Client: Which surface of the target does this nanobody cover?

Consultant: The target is Psb28, a cyanobacterial photosystem II protein. The nanobody covers several strands, which carry a cluster of charged side chains, and a neighbouring hydrophobic patch on a helix. All structures and binding effects here are computed predictions, not experimental measurements.

Client: The target sequence is: MTARIQLAIGIDEEASDVKITRSKDGDTSVAVFFFESPNCMTGPNAATNEILGMYMIDEEGEIITRNVNAKFINGKSAGIEAIHKINGQYEWERFLRFMNRYAEANGMSLNKA

The starting nanobody, numbered sequentially along its chain, is: DVQLVESGGGVVQPGGSLRLSCVASGYTSSFYGLGWYRQAPGKEREKVAHIPNEDFVFYADSAKGRFTISRDESKNTVYLQMNSLRPEDTAAYYCRARRGYDADAYWGQGTLVTVSS

Predicted starting complex, target first:
């Protein structure tokens, strides 16, 4: 199964930016995804698509955040921001497995710096 | 006001190396969305490398194992070390950064890399 991200059910998205912030002790992390021109907000069905959250989907199942917000830059609609909090090592390792699979599905590789 | 200036491009033979630099001015806080992109003639601009935080980097599959992105915060500079260059790496290389999520992404003007046999 190919790893994918959806904001509206059934509509695949490609994140424009991802920022990951970890606490010093590693107990918590926050991943912020930004979608500049989300597919779910374009095309003929944009008005009927309901954005319920961000779904990170792979062969292990789904990772879901409901913290999704419209973003504005200089008064213009600029896309969707999704914020995913990650608590503890188990959630962190699961998130990294997803991110590796997602990167591969999009022709990218995630490496330790 | 943020300005990004790339340098280090040039003409090299296949197998050669180049180190690109991107110096940022006008904004001294942490950058978001830091990375390098490239655009070959007649192609869409593509991601080459992206730094989501200090512990991890993303590389395009075409760059993995050959290119290394790094950052020197004391100099507000992002680097791309390119080794084992191939003719298909010929492109204009662009630096990209964001100041925050409520601001536009900033792009440099580009630096040209030509790999010729």
């Amino acid at each position: 199964m190919t790893a994918r991200i959806q904001l509206a059910i059934g509509i695949d998205e490609e994140a424009s930016d991802v920022k990951i912030t970890r606490s010093k002790d590693g107990d918590t992390s926050v991943a912020v995804f930004f979608f500049e021109s989300p597919n779910c907000m374009t095309g003929p069905n944009a008005a009927t698509n309901e954005i319920l959250g961000m779904y990170m989907i792979d062969e292990e199942g789904e990772i879901i955040t409901r913290n999704v917000n419209a973003k504005f830059i200089n008064g213009k609609s600029a896309g969707i921001e999704a914020i995913h909090k990650i608590n503890g090592q188990y959630e962190w390792e699961r998130f990294l497995r997803f991110m590796n699979r997602y990167a591969e599905a999009n022709g990218m590789s995630l490496n330790k710096a | 006001d943020v300005q990004l200036v790339e340098s280090g491009g040039g003409v090299v033979q296949p197998g050669g190396s180049l180190r690109l630099s991107c110096v940022a001015s006008g904004y001294t806080s942490s950058f978001y969305g830091l990375g390098w992109y490239r655009q070959a003639p007649g192609k869409e601009r593509e991601k080459v490398a992206h730094i989501p935080n200090e512990d991890f980097v993303f590389y395009a599959d075409s760059a993995k194992g050959r290119f290394t992105i790094s950052r020197d915060e004391s100099k507000n500079t992002v680097y791309l070390q390119m080794n084992s260059l191939r003719p298909e790496d010929t492109a204009a290389y662009y630096c990209r950064a964001r100041r925050g999520y409520d601001a536009d992404a900033y792009w440099g003007q580009g630096t040209l890399v030509t790999v010729s046999s």

How do they meet?

Consultant: The binder's CDR2 pairs backbone to backbone with target Ile20, Ser109, Asn111 and Ala113, while its Phe56 and Phe58 reach the helix. In CDR3, Arg96 and Arg98 form salt bridges with target Asp17 and Glu36. CDR1 lies against target Lys19.

Client: What does Pro52→Leu do in CDR2?

Consultant: It comes out ahead of the start in the prediction and becomes the running best. Leucine keeps proline's contact and backbone hydrogen bond with target Ile20, so the local contacts don't explain the gain. Among shifts elsewhere, CDR3 picks up contact with target Ile73 and binder His50 loses a hydrogen bond.

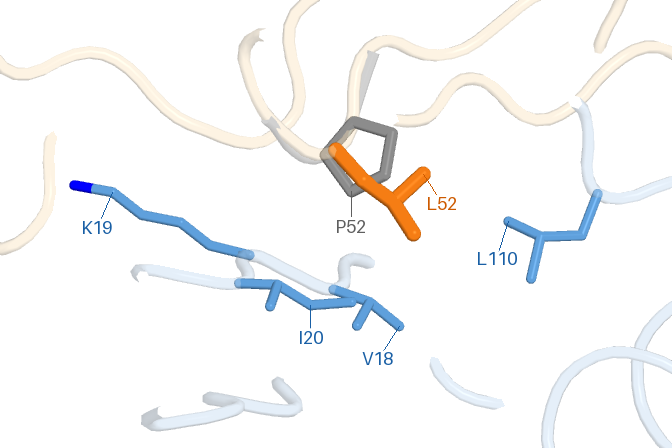
Pro52→Leu near target Val18, Lys19 and Ile20, with the old side chain gray, the new one orange and target residues blue. Here and below, any dashes link polar atoms that lie close in one sampled model; the description keeps to bonds found in a majority of the models.

Client: And Tyr32→Asp in CDR1?

Consultant: This variant also comes out ahead, and the mutation is kept. Tyrosine rests against target Asp17 and Lys19, whereas aspartate forms a salt bridge with Lys19. That charge pairing may help, as may new hydrogen bonds from binder Lys47 and His50 to the target backbone.

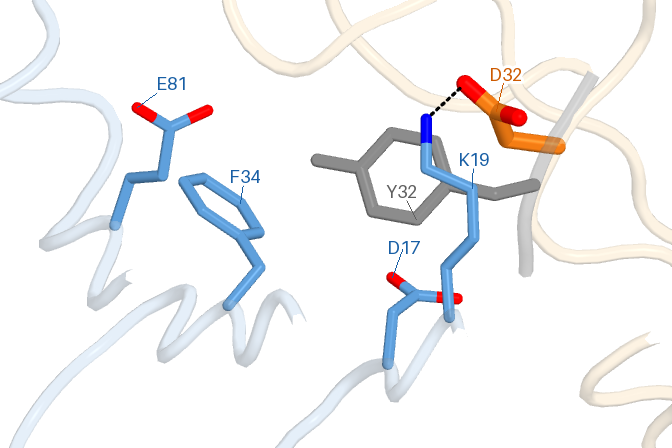
Tyr32→Asp beside target Asp17 and Lys19.

Client: What about Phe58→Trp in CDR2?

Consultant: The prediction puts it behind the running best, so phenylalanine stays. Tryptophan retains the contacts with target Val18, Met99, Ala103 and Leu110 and adds Tyr102, but binder His50 loses its hydrogen bond to target Val18. The larger ring may disturb the neighbouring fit.

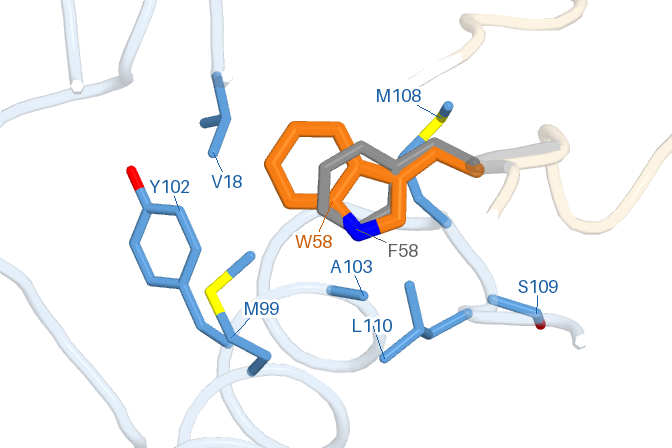
Phe58→Trp among target Val18, Met99, Tyr102, Ala103 and Leu110.

Client: How does Gly33→Glu + Tyr59→Ser fare?

Consultant: It comes out far behind and is dropped. In CDR1, glycine only grazes target Asp17, while glutamate presses a like charge against it. In CDR2, serine keeps the backbone bond to target Ser109 but loses tyrosine's contact with target Asn111. Repulsion and lost packing are both plausible causes, and this variant cannot separate them.

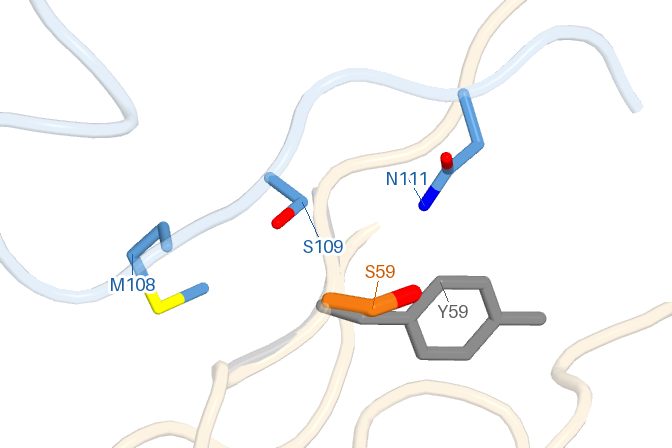
Tyr59→Ser alongside target Met108, Ser109 and Asn111.

Client: What happens with Phe58→Leu?

Consultant: It comes out about level, leaving the running best unchanged. Leucine still touches target Leu110 but no longer reaches Val18, Met99 or Ala103 there, which suggests that the ring's wider reach is dispensable.

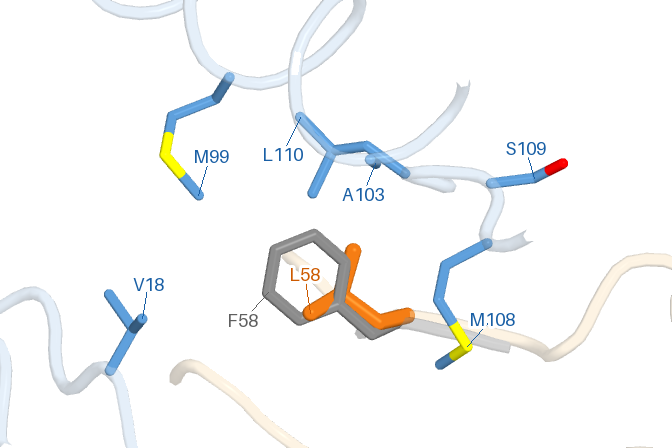
Phe58→Leu with target Val18, Met99, Ala103 and Leu110.

Client: And Phe58→Leu + Tyr101→Gly?

Consultant: The pair comes out ahead in the prediction, and both carry forward. Leucine again keeps only target Leu110. In CDR3, tyrosine lies across target Asp17, Val32, Phe34, Lys71 and Glu81, whereas glycine just brushes Lys71. Since leucine alone is neutral, glycine probably supplies the gain. Lost contacts don't explain why, though the loop may settle more easily without the ring.

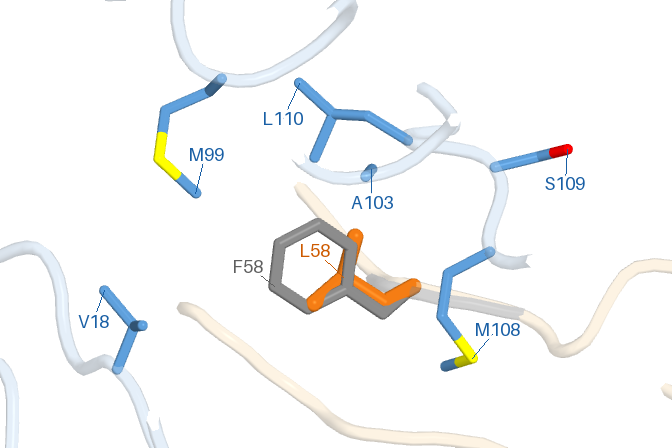
Phe58→Leu, from the paired mutations, near target Met99, Met108 and Leu110.

Client: What does Phe31→Asp do in CDR1?

Consultant: The result is roughly a tie, and it is not kept. Phenylalanine hardly meets target Lys19. With aspartate, the backbone of binder residues 29 to 31 hydrogen-bonds to that lysine, but binder Asp32 loses its salt bridge and sits near the like charge of target Asp17. These effects may cancel.

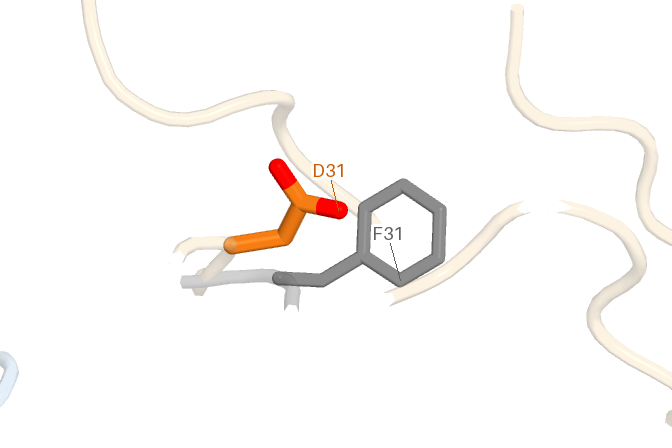
Phe31→Asp, with no target residue close enough to be drawn.

Client: How about Arg98→Leu in CDR3?

Consultant: That falls far behind in the prediction, so arginine stays. Leucine touches target Asp17 and Phe34 but cannot replace arginine's salt bridge to Asp17. This acidic spot appears to need a positive partner, with hydrophobic contact a poor substitute.

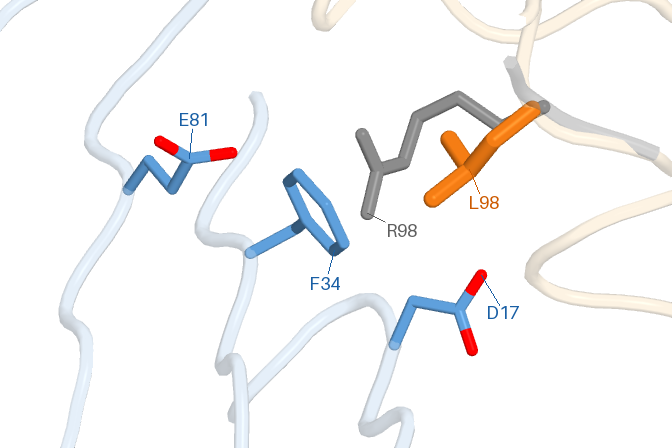
Arg98→Leu near target Asp17, Phe34 and Glu81.

Client: What comes of Asp32→Ser + Val57→Thr + Gly100→Asp?

Consultant: Together they come out ahead and form the new running best. Ser32 still touches target Lys19, but the salt bridge passes to Asp100 in CDR3, where glycine has no lasting contact. Thr57 in CDR2 keeps the backbone bond to target Asn111 without valine's packing. Binder Phe31 also gains a backbone bond to target Lys19, and binder Lys47 a salt bridge to target Glu14. No single mutation can take the credit.

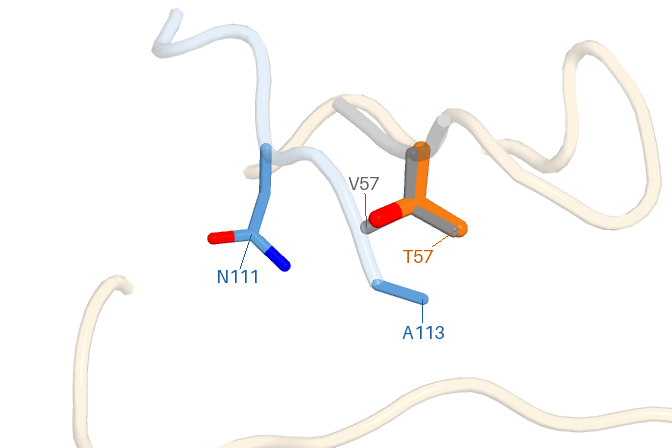
Val57→Thr beside target Asn111 and Ala113.

Client: And Asp55→Asn + Leu58→Phe + Tyr59→Phe, all in CDR2?

Consultant: This set comes out behind and is dropped. Positions 55 and 59 keep their backbone bonds, while Phe58 trades target Met108 for target Met99 and Ala103. The contacts don't reveal which mutation is responsible.

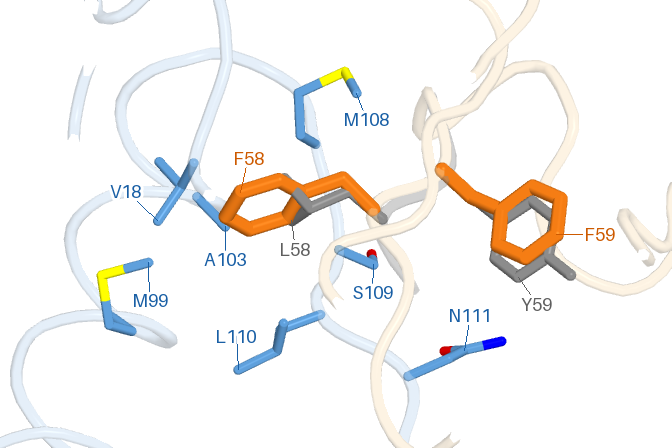
Leu58→Phe + Tyr59→Phe near target Met99, Ala103, Met108, Leu110 and Asn111.

Client: What about Ser30→Ala in CDR1?

Consultant: The prediction is essentially unchanged, and serine stays. Either residue only skims target Lys19, so the hydroxyl seems to contribute little.

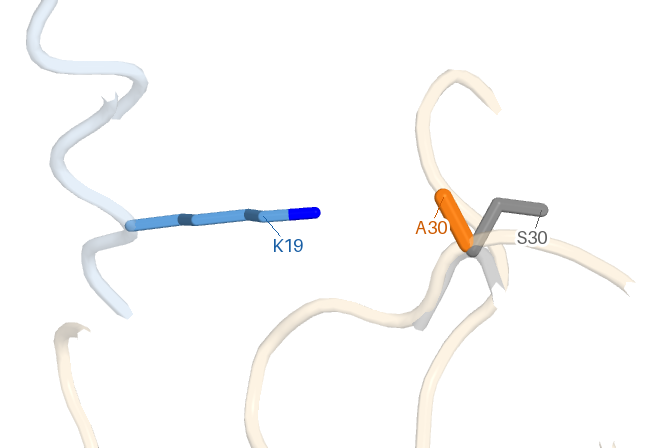
Ser30→Ala near target Lys19.

Client: How does Phe31→Met + Phe56→Ile + Ala103→Ser compare?

Consultant: It comes out even with the running best and is not adopted. Met31 preserves the backbone bond to target Lys19. Ile56 keeps target Trp92 and Leu110 but loses Leu96 and Lys112, while Ser103 in CDR3 adds a hydrogen bond to the backbone of target Phe72. A loss and a gain may offset each other, or both may be minor.

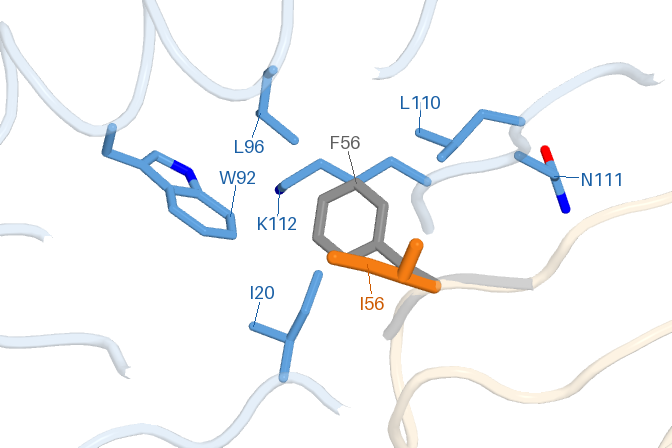
Phe56→Ile among target Trp92, Leu96, Leu110 and Lys112.

Client: And Thr57→Ser?

Consultant: It comes out level, so threonine remains. The bond to target Asn111 runs through the backbone and survives removal of the methyl group.

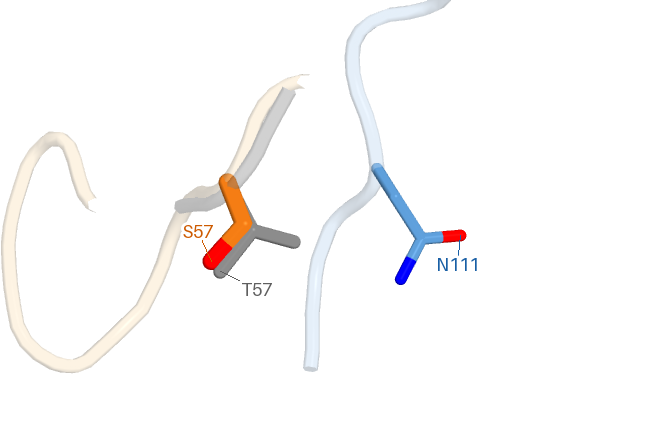
Thr57→Ser beside target Asn111.

Client: What does Asp55→Leu do?

Consultant: Neither design pulls ahead, and aspartate stays. Both residues pair with target Ala113 through the main chain, which may be why such different side chains are tolerated.

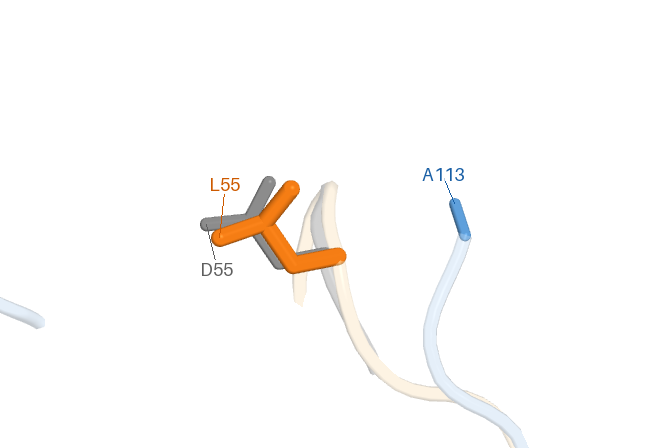
Asp55→Leu beside target Ala113.

Client: What about Asp104→Pro in CDR3?

Consultant: The prediction has it about even, and it is not carried forward. Proline rests against target Ile73 as aspartate does, and binder Ala103 loses contact with target Lys71 at no evident cost.

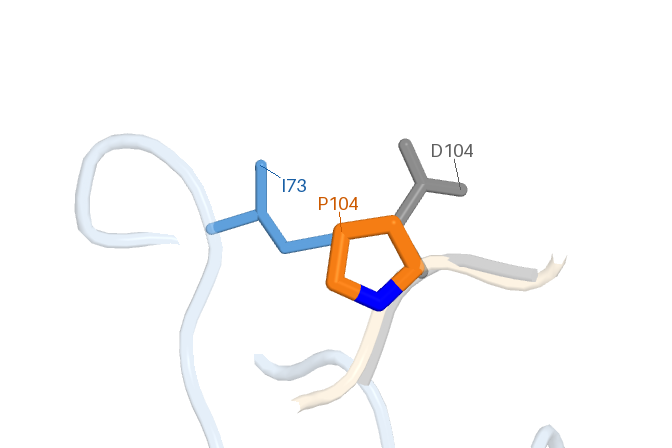
Asp104→Pro next to target Ile73.

Client: How does Phe56→Leu + Arg98→Gln fare?

Consultant: It comes out far behind, and neither is kept. Leu56 retains phenylalanine's partners, but neutral Gln98 loses the salt bridge to target Asp17 and scarcely reaches target Phe34. Bonds from the binder backbone to target Lys19 and Lys71 also disappear. Given Arg98→Leu, losing arginine is the likelier cause, though it is not isolated here.

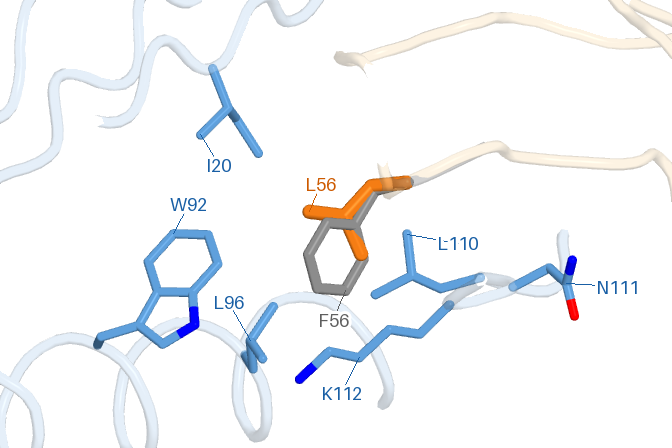
Phe56→Leu among target Trp92, Leu96, Leu110 and Lys112.

Client: And Tyr59→Leu + Arg98→Lys?

Consultant: This variant lands behind the running best and is set aside. Leu59 keeps its backbone bond but loses target Asn111. Lys98 touches target Phe34 yet makes no salt bridge to Asp17, despite its charge. Arginine's reach and shape may matter, although either mutation could contribute.

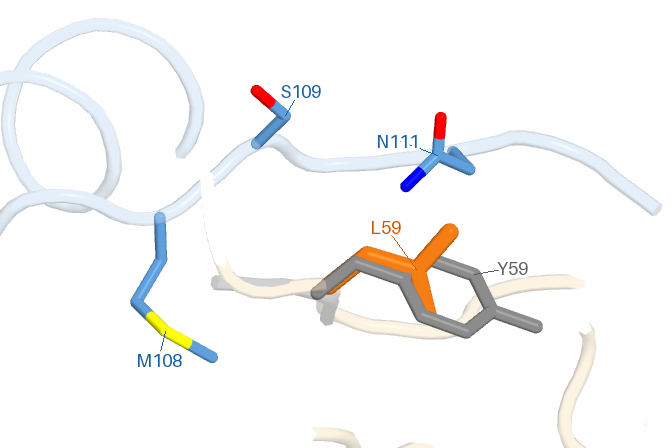
Tyr59→Leu alongside target Met108, Ser109 and Asn111.

Client: What happens with Phe31→Leu?

Consultant: It comes out level in the prediction, so phenylalanine stays. The backbone bond to target Lys19 persists, although binder Ser32 loses touch with that lysine. The ring seems unnecessary here.

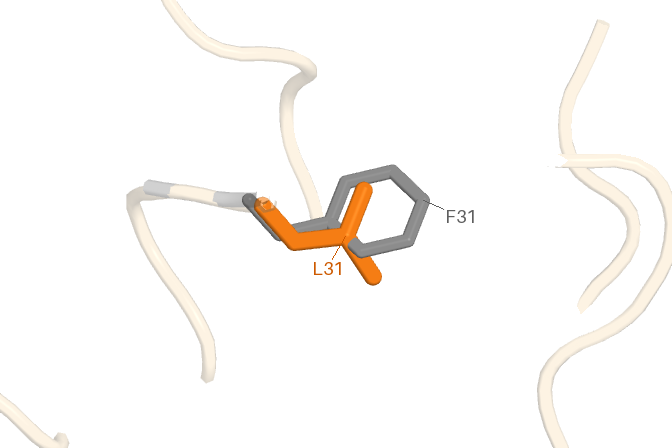
Phe31→Leu, with no target residue near enough to be shown.

Client: Which design is best overall?

Consultant: The one carrying Tyr32→Ser + Pro52→Leu + Val57→Thr + Phe58→Leu + Gly100→Asp + Tyr101→Gly. It comes out far ahead of the start, with a confidently predicted interface.

Its sequence is: DVQLVESGGGVVQPGGSLRLSCVASGYTSSFSGLGWYRQAPGKEREKVAHILNEDFTLYADSAKGRFTISRDESKNTVYLQMNSLRPEDTAAYYCRARRDGDADAYWGQGTLVTVSS

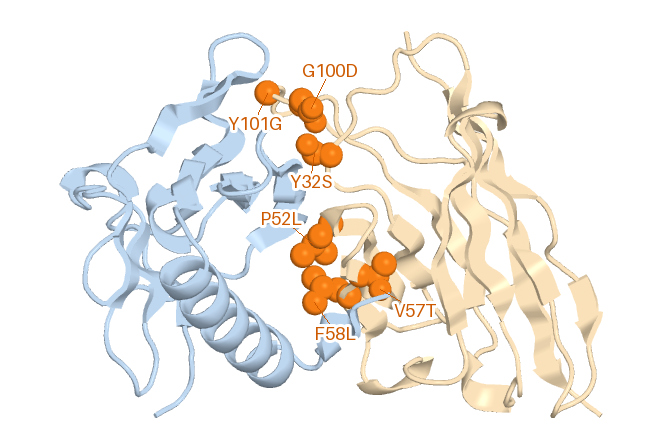
The whole final complex, with the target pale blue, the binder pale orange and side chains that differ from the start as orange spheres.

Client: So what does this target want from a binder?

Consultant: The predictions favor backbone pairing from binder positions 55, 57, 59 and 61 along target residues 107 to 113, with some freedom of side chain at 55 and 57. Beside that pairing they favor hydrophobic residues: Leu52 against target Val18 and Ile20, Phe56 against target Trp92 and Leu110, and Leu58 against target Met108 and Leu110. Binder Tyr59 looks worth keeping, although it is only ever replaced alongside other mutations.

On the charged strands, they favor arginine at binder position 98 facing target Asp17, since every variant without it falls behind. Binder Arg96 also bridges to the acidic patch but is untested. An aspartate at binder position 32 or 100 appears to suit target Lys19, and glycine is preferred to tyrosine at 101.

They argue against replacing binder Arg98, enlarging position 58 to tryptophan and, less certainly, putting an acid at position 33 next to target Asp17.